# A helical minibinder on a RelE/ParE family toxin

The surface covered by this binder is a patch of β-sheet bordered by helices, with a cluster of aromatic side chains on one side and charged groups on another. It belongs to a type II toxin-antitoxin system RelE/ParE family toxin from Varibaculum. All structures and binding changes described here were predicted by computer, and none was measured experimentally.

Target sequence: MSARYTVSYTRAAYNDLRGISSYISNSLLAPESAKRQTENLREQIRDLDTLPLRYPLVGWEPWRSMGIRRVAAGKYVIFYEVDENQEKVEVIRVVYSGRNLEEITKDLEK

Starting binder, 67 residues: QRFGGNPELARWAAREFSRFLPGEPTPANRRAAAEAFRSTPFSSARDVIDFLLRLAIEQRRRERAAQ

Computed backbone of the complex, before any changes:
């Protein structure tokens, strides 16, 4: 039976989510979209509680050696760290990329 | 050429950078932020990602040390 990890956020990641919601609501004038995207994003983050090692490491240093992983989730890239001994996942940052996702993730590959 | 000449990446990078500058979002402060961004070594999405990750990890380290 797979371990179920406890998922948490750094303060920076928590503030990232708040900033994303505010940007979509206020700058793009799309508060309903902000609600949907934020809830979908939280769900995808919750799913890191299972098999969190399935997504790749960031492909360059120091992040690779630190064990920082990344996953694309719609218009976002989620950066997170796994502590296998304590069975914890900590989301480090959430970056809204929109249309730029391919260009942003291109730099993540090796 | 910064960001490979891609204006969408450049705008994205400028927005991420401006989130960390102090002060109210007045026109004068926005001009100062644009000037400061032009002076940064940021030339790729990697540079911005490194900046964001370093800040988050440094903040986490400081918070844990204060416990």
């Amino acid at each position: 039976m797979s371990a179920r990890y406890t998922v948490s956020y750094t303060r920076a990641a928590y503030n990232d989510l708040r900033g994303i919601s505010s940007y979509i609501s206020n700058s793009l004038l799309a508060p309903e979209s902000a609600k949907r995207q934020t809830e979908n994003l939280r769900e995808q983050i919750r799913d890191l509680d299972t098999l969190p090692l399935r997504y790749p490491l960031v492909g360059w240093e120091p992040w690779r050696s630190m064990g920082i992983r990344r996953v694309a989730a719609g218009k976002y890239v989620i950066f997170y760290e796994v502590d296998e001994n304590q069975e914890k996942v900590e989301v480090i940052r959430v970056v809204y990329s929109g249309r730029n996702l391919e260009e942003i993730t291109k730099d993540l590959e090796k | 050429q910064r960001f490979g000449g891609n204006p969408e990446l450049a705008r994205w990078a400028a927005r991420e950078f401006s989130r960390f500058l102090p002060g109210e979002p007045t026109p004068a402060n926005r001009r100062a932020a644009a000037e400061a961004f032009r002076s940064t070594p940021f030339s790729s999405a990697r540079d911005v990602i490194d900046f964001l990750l370093r800040l988050a990890i440094e903040q986490r380290r400081r918070e844990r040390a204060a416990q």

In the starting model, binder helix 3 made most of the contacts. Its I49, L53 and I57 lay along a hydrophobic patch that included target W60, W63, M66 and F79, while its R60 and R64 formed salt bridges with acidic residues of the target's sheet. Binder helix 1 contributed W12, which rested against target V95 and I104. Each variant was built on the running best and compared with it.

## The edge of helix 1

The variant L9->W + R19->K was a poorer predicted binder than the starting design. Binder L9 had only grazed target N100, and binder R19 target D16, and neither replacement found a lasting partner. The binder shifted, its E8 lost a salt bridge to target R99, and its W12 lost both target I104 and a hydrogen bond to the backbone of target Y96. The bulky new tryptophan may have unsettled the helix, although the two mutations were not separated.

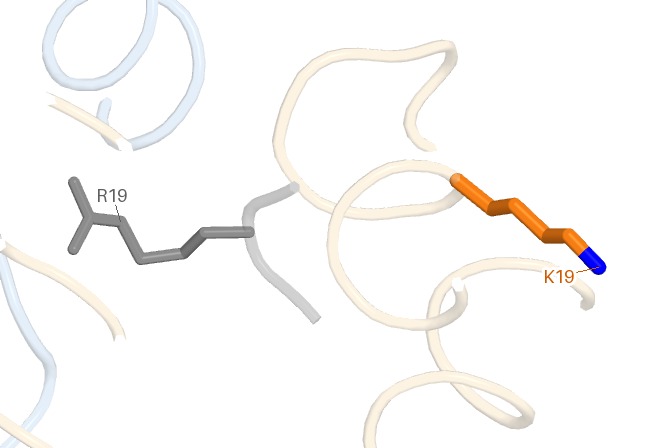
Binder R19->K, with the old binder laid onto the new pose, the old side chain gray and the new one orange; target residues, blue in these close-ups, are too distant to be drawn here. Dashes in these pictures mark polar contacts in a single prediction; the description keeps to bonds found in a majority of the models.

## Helix 3 against the sheet

For L52->I + A56->R, the predicted effect was strongly negative. Binder L52 and A56 had both leaned on target R93, and L52 had also hydrogen-bonded to it through the backbone. The variant could not be placed reliably on the target, so its contacts are unknown. An arginine at position 56 would bring bulk and positive charge next to target R93, a plausible source of repulsion, and β-branched isoleucine suits a helix less well than leucine.

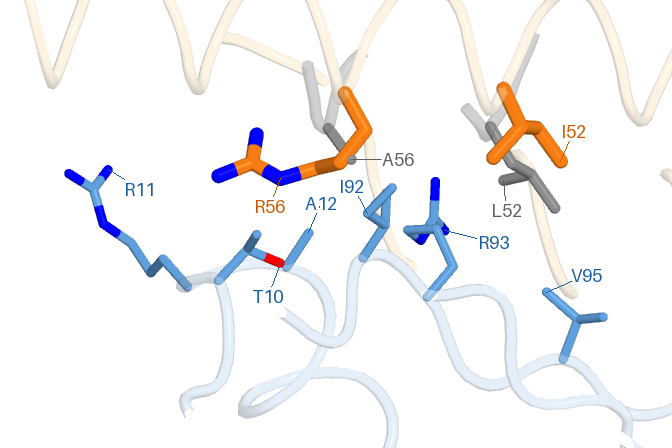
Binder L52->I + A56->R, with target T10, R11, A12, I92, R93 and V95.

L53->Y + L55->F came out behind in the prediction. Binder L53 had nestled among target W63, F79, I92 and R93, while L55 had just brushed R93. The binder now docked differently, with its Y53 against target W60, L108 and E109 and its F55 against target P62 and W63. Both rings found partners, but the original site was abandoned, perhaps because tyrosine was too large for it.

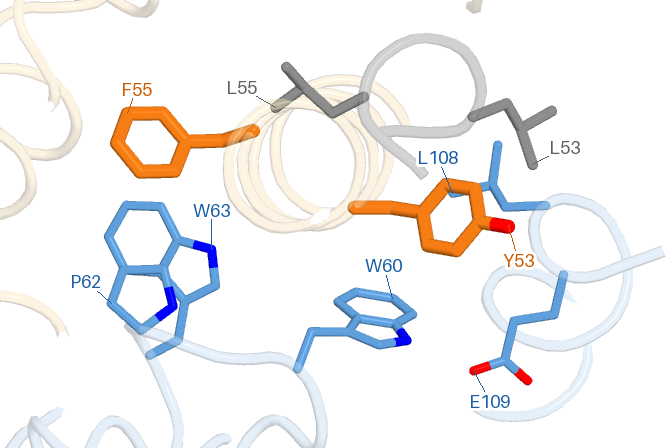
Binder L53->Y + L55->F, with the old binder laid onto the new pose and target W60, P62, W63, L108 and E109 drawn.

The pair L52->T + A56->L was predicted to be neutral. Binder T52 kept a hydrogen bond to target R93 but gave up the leucine's nonpolar contact, while L56 extended beyond R93 to target A12 and I92. In helix 1, binder E16 gained a salt bridge to target R93, but E8 lost its bridge and W12 its hold on target V95 and Y96. Gains and losses may have cancelled, and position 56 appeared to have room for a larger uncharged side chain. The starting design remained the running best.

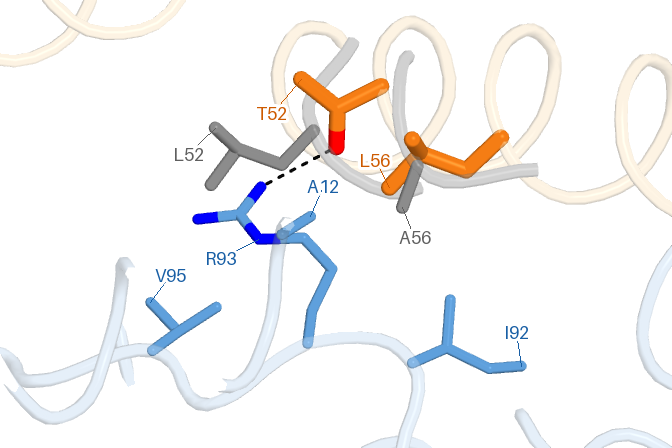
Binder L52->T + A56->L, with target A12, I92, R93 and V95.

## The flanks and centre of the interface

R19->Y + R54->F was expected to hurt binding. Binder Y19 settled against target G19 and Y23, whereas F54, like the arginine before it, only skimmed target W63. Binder E8 and W12 lost the same contacts as in the preceding neutral variant, so those losses hardly explain the result. Both mutations also removed a positive charge from the binder, but the cause remained unclear.

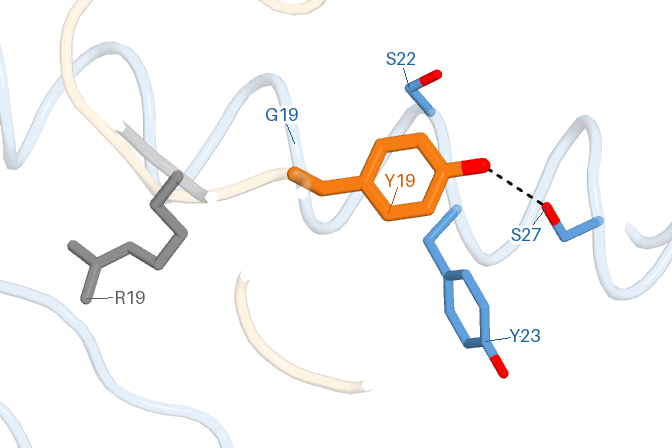
Binder R19->Y, with the old binder laid onto the new pose and target G19, S22, Y23 and S27 drawn.

With L53->A + E63->F, the design was a much poorer predicted binder. It adopted another pose, in which binder A53 touched only target W60. Binder E63 had formed a salt bridge with target R11, and the phenylalanine replacing it made no stable contact. A methyl group probably could not fill the leucine's site, but a charge pair was removed at the same time, so the cost cannot be assigned to either mutation.

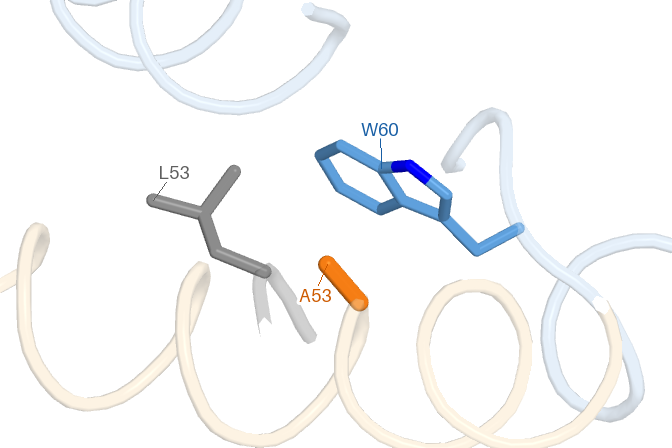
Binder L53->A, with the old binder laid onto the new pose and target W60 drawn.

## Helix 1 and its C-terminal end

E16->T + P22->A was predicted to be beneficial. Neither original residue had a persistent target contact; afterwards binder T16 lightly touched target V95 and Y96, and A22 still touched nothing. Binder A45 moved from target I104 to D107, and binder R46 gained a hydrogen bond to the backbone of target K110, while the salt bridge of binder E8 disappeared. The contacts offered little explanation, though replacing proline, which lacks a backbone NH, may have steadied the end of the helix. Both mutations entered the running best.

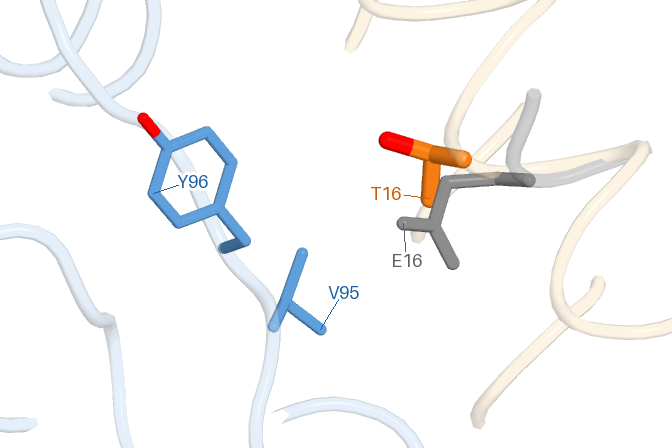
Binder E16->T, with target V95 and Y96.

E8->A + G23->S came out ahead in the prediction and was also carried forward. Binder A8 merely grazed target N100, as the glutamate had, but S23 rested against target R11 and N15, where glycine had made no lasting contact. Along the same binder helix, W12 gained target L101, R19 gained target G19, and the backbone of T16 hydrogen-bonded to target R93. Binder A45 and R46 let go of target D107 and K110. The pattern suggested a more closely seated helix 1.

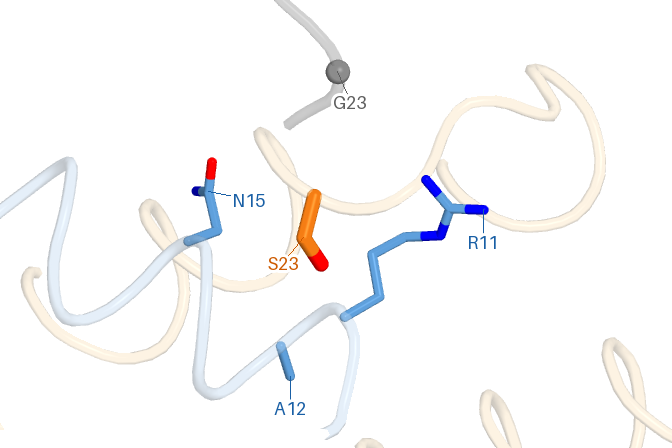
Binder G23->S, with the old binder laid onto the new pose and target R11, A12 and N15 drawn.

## Where helices 1 and 3 meet the target

The prediction for R19->M + L53->E was strongly deleterious. Binder R19 had lain against target G19 and I20, and L53 in its largely nonpolar site, but the variant gave no trustworthy docked structure. Burying a carboxylate beside target W63 and F79 would cost it its water of hydration, which makes the glutamate the likelier culprit. The methionine was not tested alone.

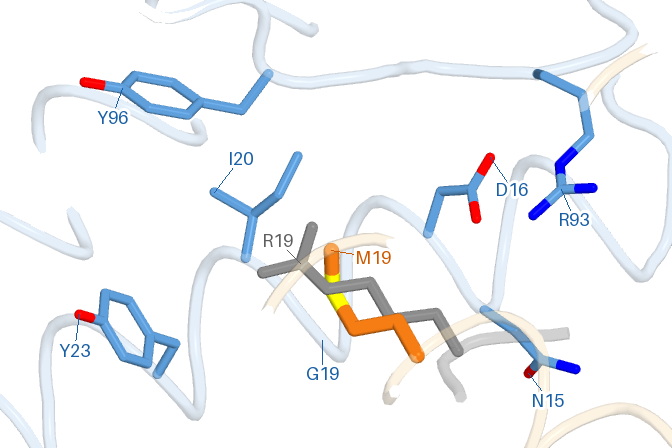
Binder R19->M, with target N15, D16, G19, I20, Y23, R93 and Y96.

The single reversion S23->G had a negative predicted effect. Binder position 23 lost target R11 and N15, and the contacts recently gained by binder W12, T16 and R19 vanished, while A45 and R46 returned to target D107 and K110. Since binder A8 was still present, this variant isolated a contribution from the serine. Its small side chain may both supply a contact and restrain a backbone that glycine leaves flexible.

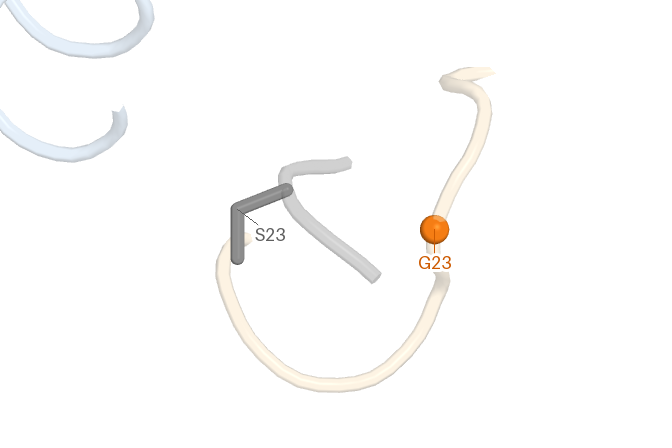
Binder S23->G, with the old binder laid onto the new pose and no target residue near enough to be drawn.

## Helix 3 along the aromatic and acidic patches

L53->V + R60->H fell far behind the running best in the prediction. Binder V53 still reached target W63 and F79, but no longer I92 or R93. Binder H60 touched target T10 and hydrogen-bonded to E90, in place of the arginine's salt bridges to target E81 and E90, and binder R64 lost its own bridge to E90. Valine probably underfilled the site, while histidine, shorter than arginine and mostly uncharged, was a weak match for the acidic patch. Either or both could have caused the drop.

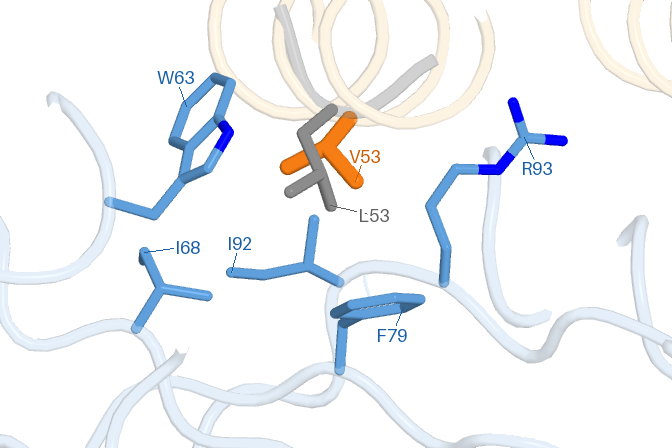
Binder L53->V, with target W63, I68, F79, I92 and R93.

On its own, D50->E made a poorer predicted binder. Like the aspartate, binder E50 hydrogen-bonded to target W60 and W63 and lay against W63, and it added contact with W60. Elsewhere, binder T16 lost its backbone hydrogen bond to target R93, and binder I57 parted from target I92. The extra methylene may have nudged the binder out of position as the carboxylate kept its partners. Even a conservative mutation that preserves local bonds can carry a predicted cost.

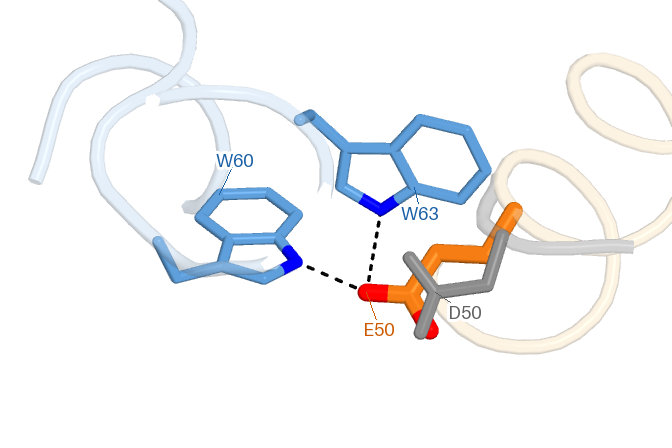
Binder D50->E, with target W60 and W63.

## The length of helix 1 and the following loop

A8->M + P25->L was predicted to be deleterious. Binder M8 had no regular partner, losing even the alanine's slight touch on target N100. In the loop, binder L25 met target R18, where the proline had grazed target R11. Binder R19 gained target Y23 and Y96, but binder W12 lost target V95 and L101, and T16 lost its backbone bond to target R93. New peripheral contacts apparently failed to make up for a less well seated helix.

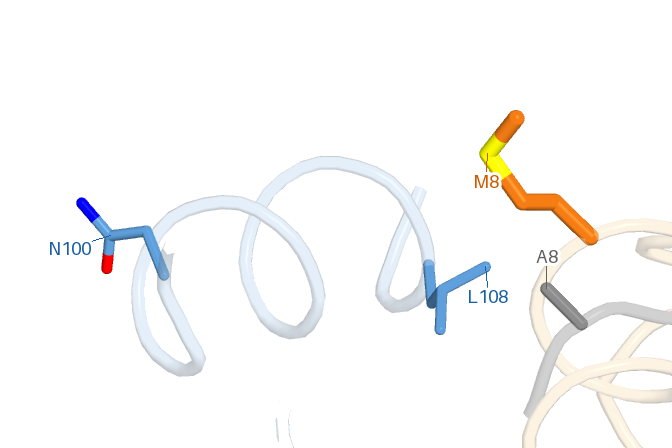
Binder A8->M, with target N100 and L108.

Restoring the original glutamate with T16->E gave a better predicted binder, which became the running best. Binder E16 kept the backbone hydrogen bond to target R93, lay against target V95 and added a hydrogen bond to the backbone of target Y96. These gains seemed to outweigh its closeness to the like-charged target D16. The same glutamate had lacked a stable partner in the starting design, so its value probably depended on how helix 1 sat. This also hinted that P22->A had driven the earlier predicted gain, although it was never tested alone.

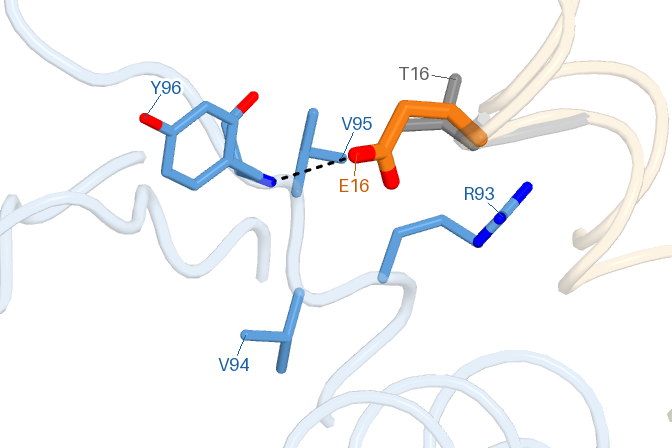
Binder T16->E, with target R93, V94, V95 and Y96.

R19->F + I57->L left predicted binding about the same. Binder F19 covered target D16, G19 and I20, where the arginine had touched only I20. Binder L57 kept target W63 and exchanged M66 for I92, while binder F20 lost target A12. One branched hydrophobic residue seemed able to stand in for another at position 57, but neither mutation was kept.

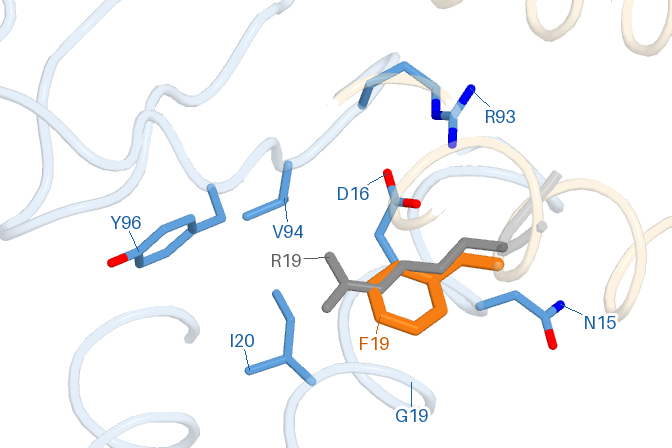
Binder R19->F, with target N15, D16, G19, I20, R93, V94 and Y96.

R19->F alone likewise made no appreciable difference to the prediction and was not retained. The ring again spread over target D16, G19 and I20, while binder W12 gained target N100 and binder E63 lost its close fit against target R11. Wider contact at position 19 thus brought no predicted benefit, and I57->L was probably close to neutral as well.

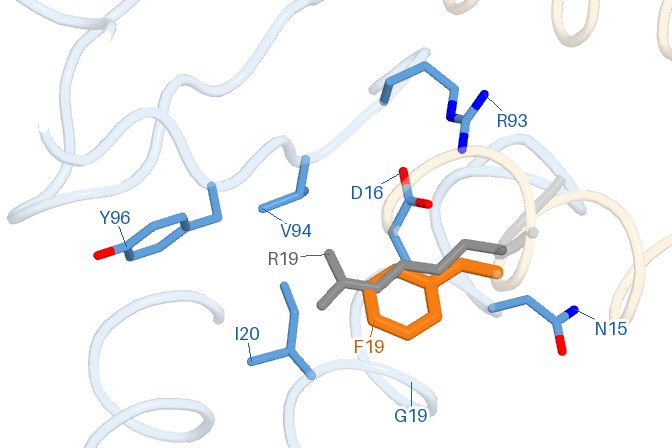
Binder R19->F as a single mutation, with target N15, D16, G19, I20, R93, V94 and Y96.

## Helix 3 beside the target's charged groups

L52->R + R64->N was expected to hurt binding severely. Binder R52 kept the backbone bond to target R93 and formed a salt bridge with target D16, but it lost target V95 and placed its positive charge near R93. Binder N64 made no lasting contact, forfeiting the bridge to target E90, and binder E16 lost its contacts with target R93, V95 and Y96. Repulsion, disturbance of helix 1 and the missing charge pair could all have contributed.

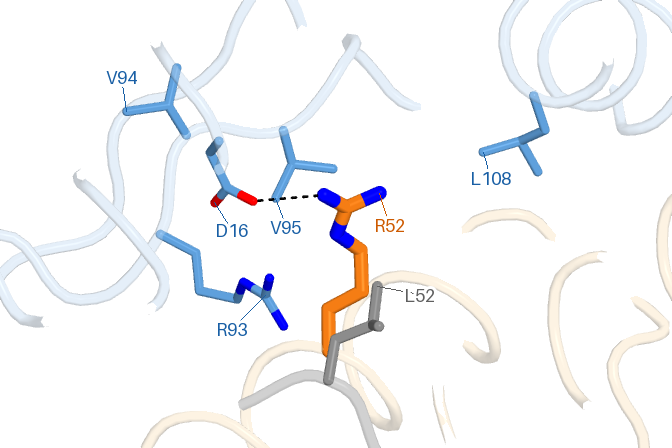
Binder L52->R, with target D16, R93, V94, V95 and L108.

## What the target surface favors

The best design overall was the one produced by T16->E. It differed from the start by E8->A + P22->A + G23->S, was a far better predicted binder, and had a confidently modelled interface.

Final binder: QRFGGNPALARWAAREFSRFLASEPTPANRRAAAEAFRSTPFSSARDVIDFLLRLAIEQRRRERAAQ

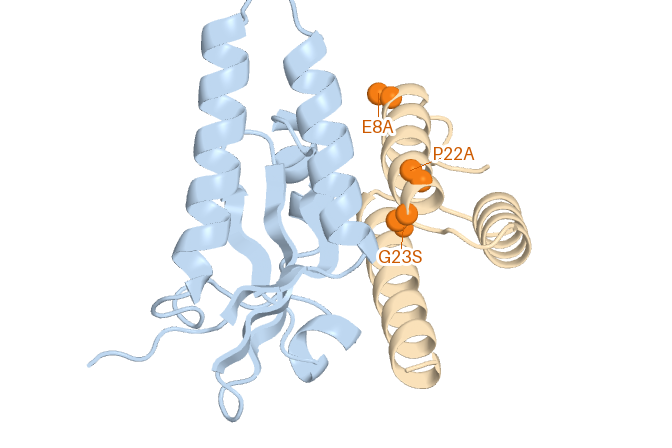
The final complex, with the target pale blue, the binder pale orange and the side chains that differ from the start shown as orange spheres.

The predictions favored a hydrophobic stripe on binder helix 3, with I49, L53 and I57 covering target W60, W63, M66 and F79. Leucine appeared best suited to position 53: every variant with a larger, smaller or charged residue there fared worse, though each carried a second mutation. Position 57 tolerated leucine. Beside the stripe, the short carboxylate of binder D50 was preferred to glutamate for hydrogen bonding to the target tryptophans.

The modelled interface also matched charges, with binder R60 and R64 facing the acidic patch of target E81 and E90, and binder E63 facing target R11. Variants that replaced any of these came out far behind, again always with another mutation. Next to target R93, the predictions favored uncharged residues at binder positions 52 and 56.

On binder helix 1, they favored W12 and E16 against target V95 and the Y96 backbone, serine over glycine at position 23, and probably alanine over proline at position 22. Extra bulk at the margins brought no predicted gain. The changes to avoid, by these predictions, were resizing or charging binder L53, adding positive charge beside target R93, removing the salt bridges of helix 3 and unseating helix 1.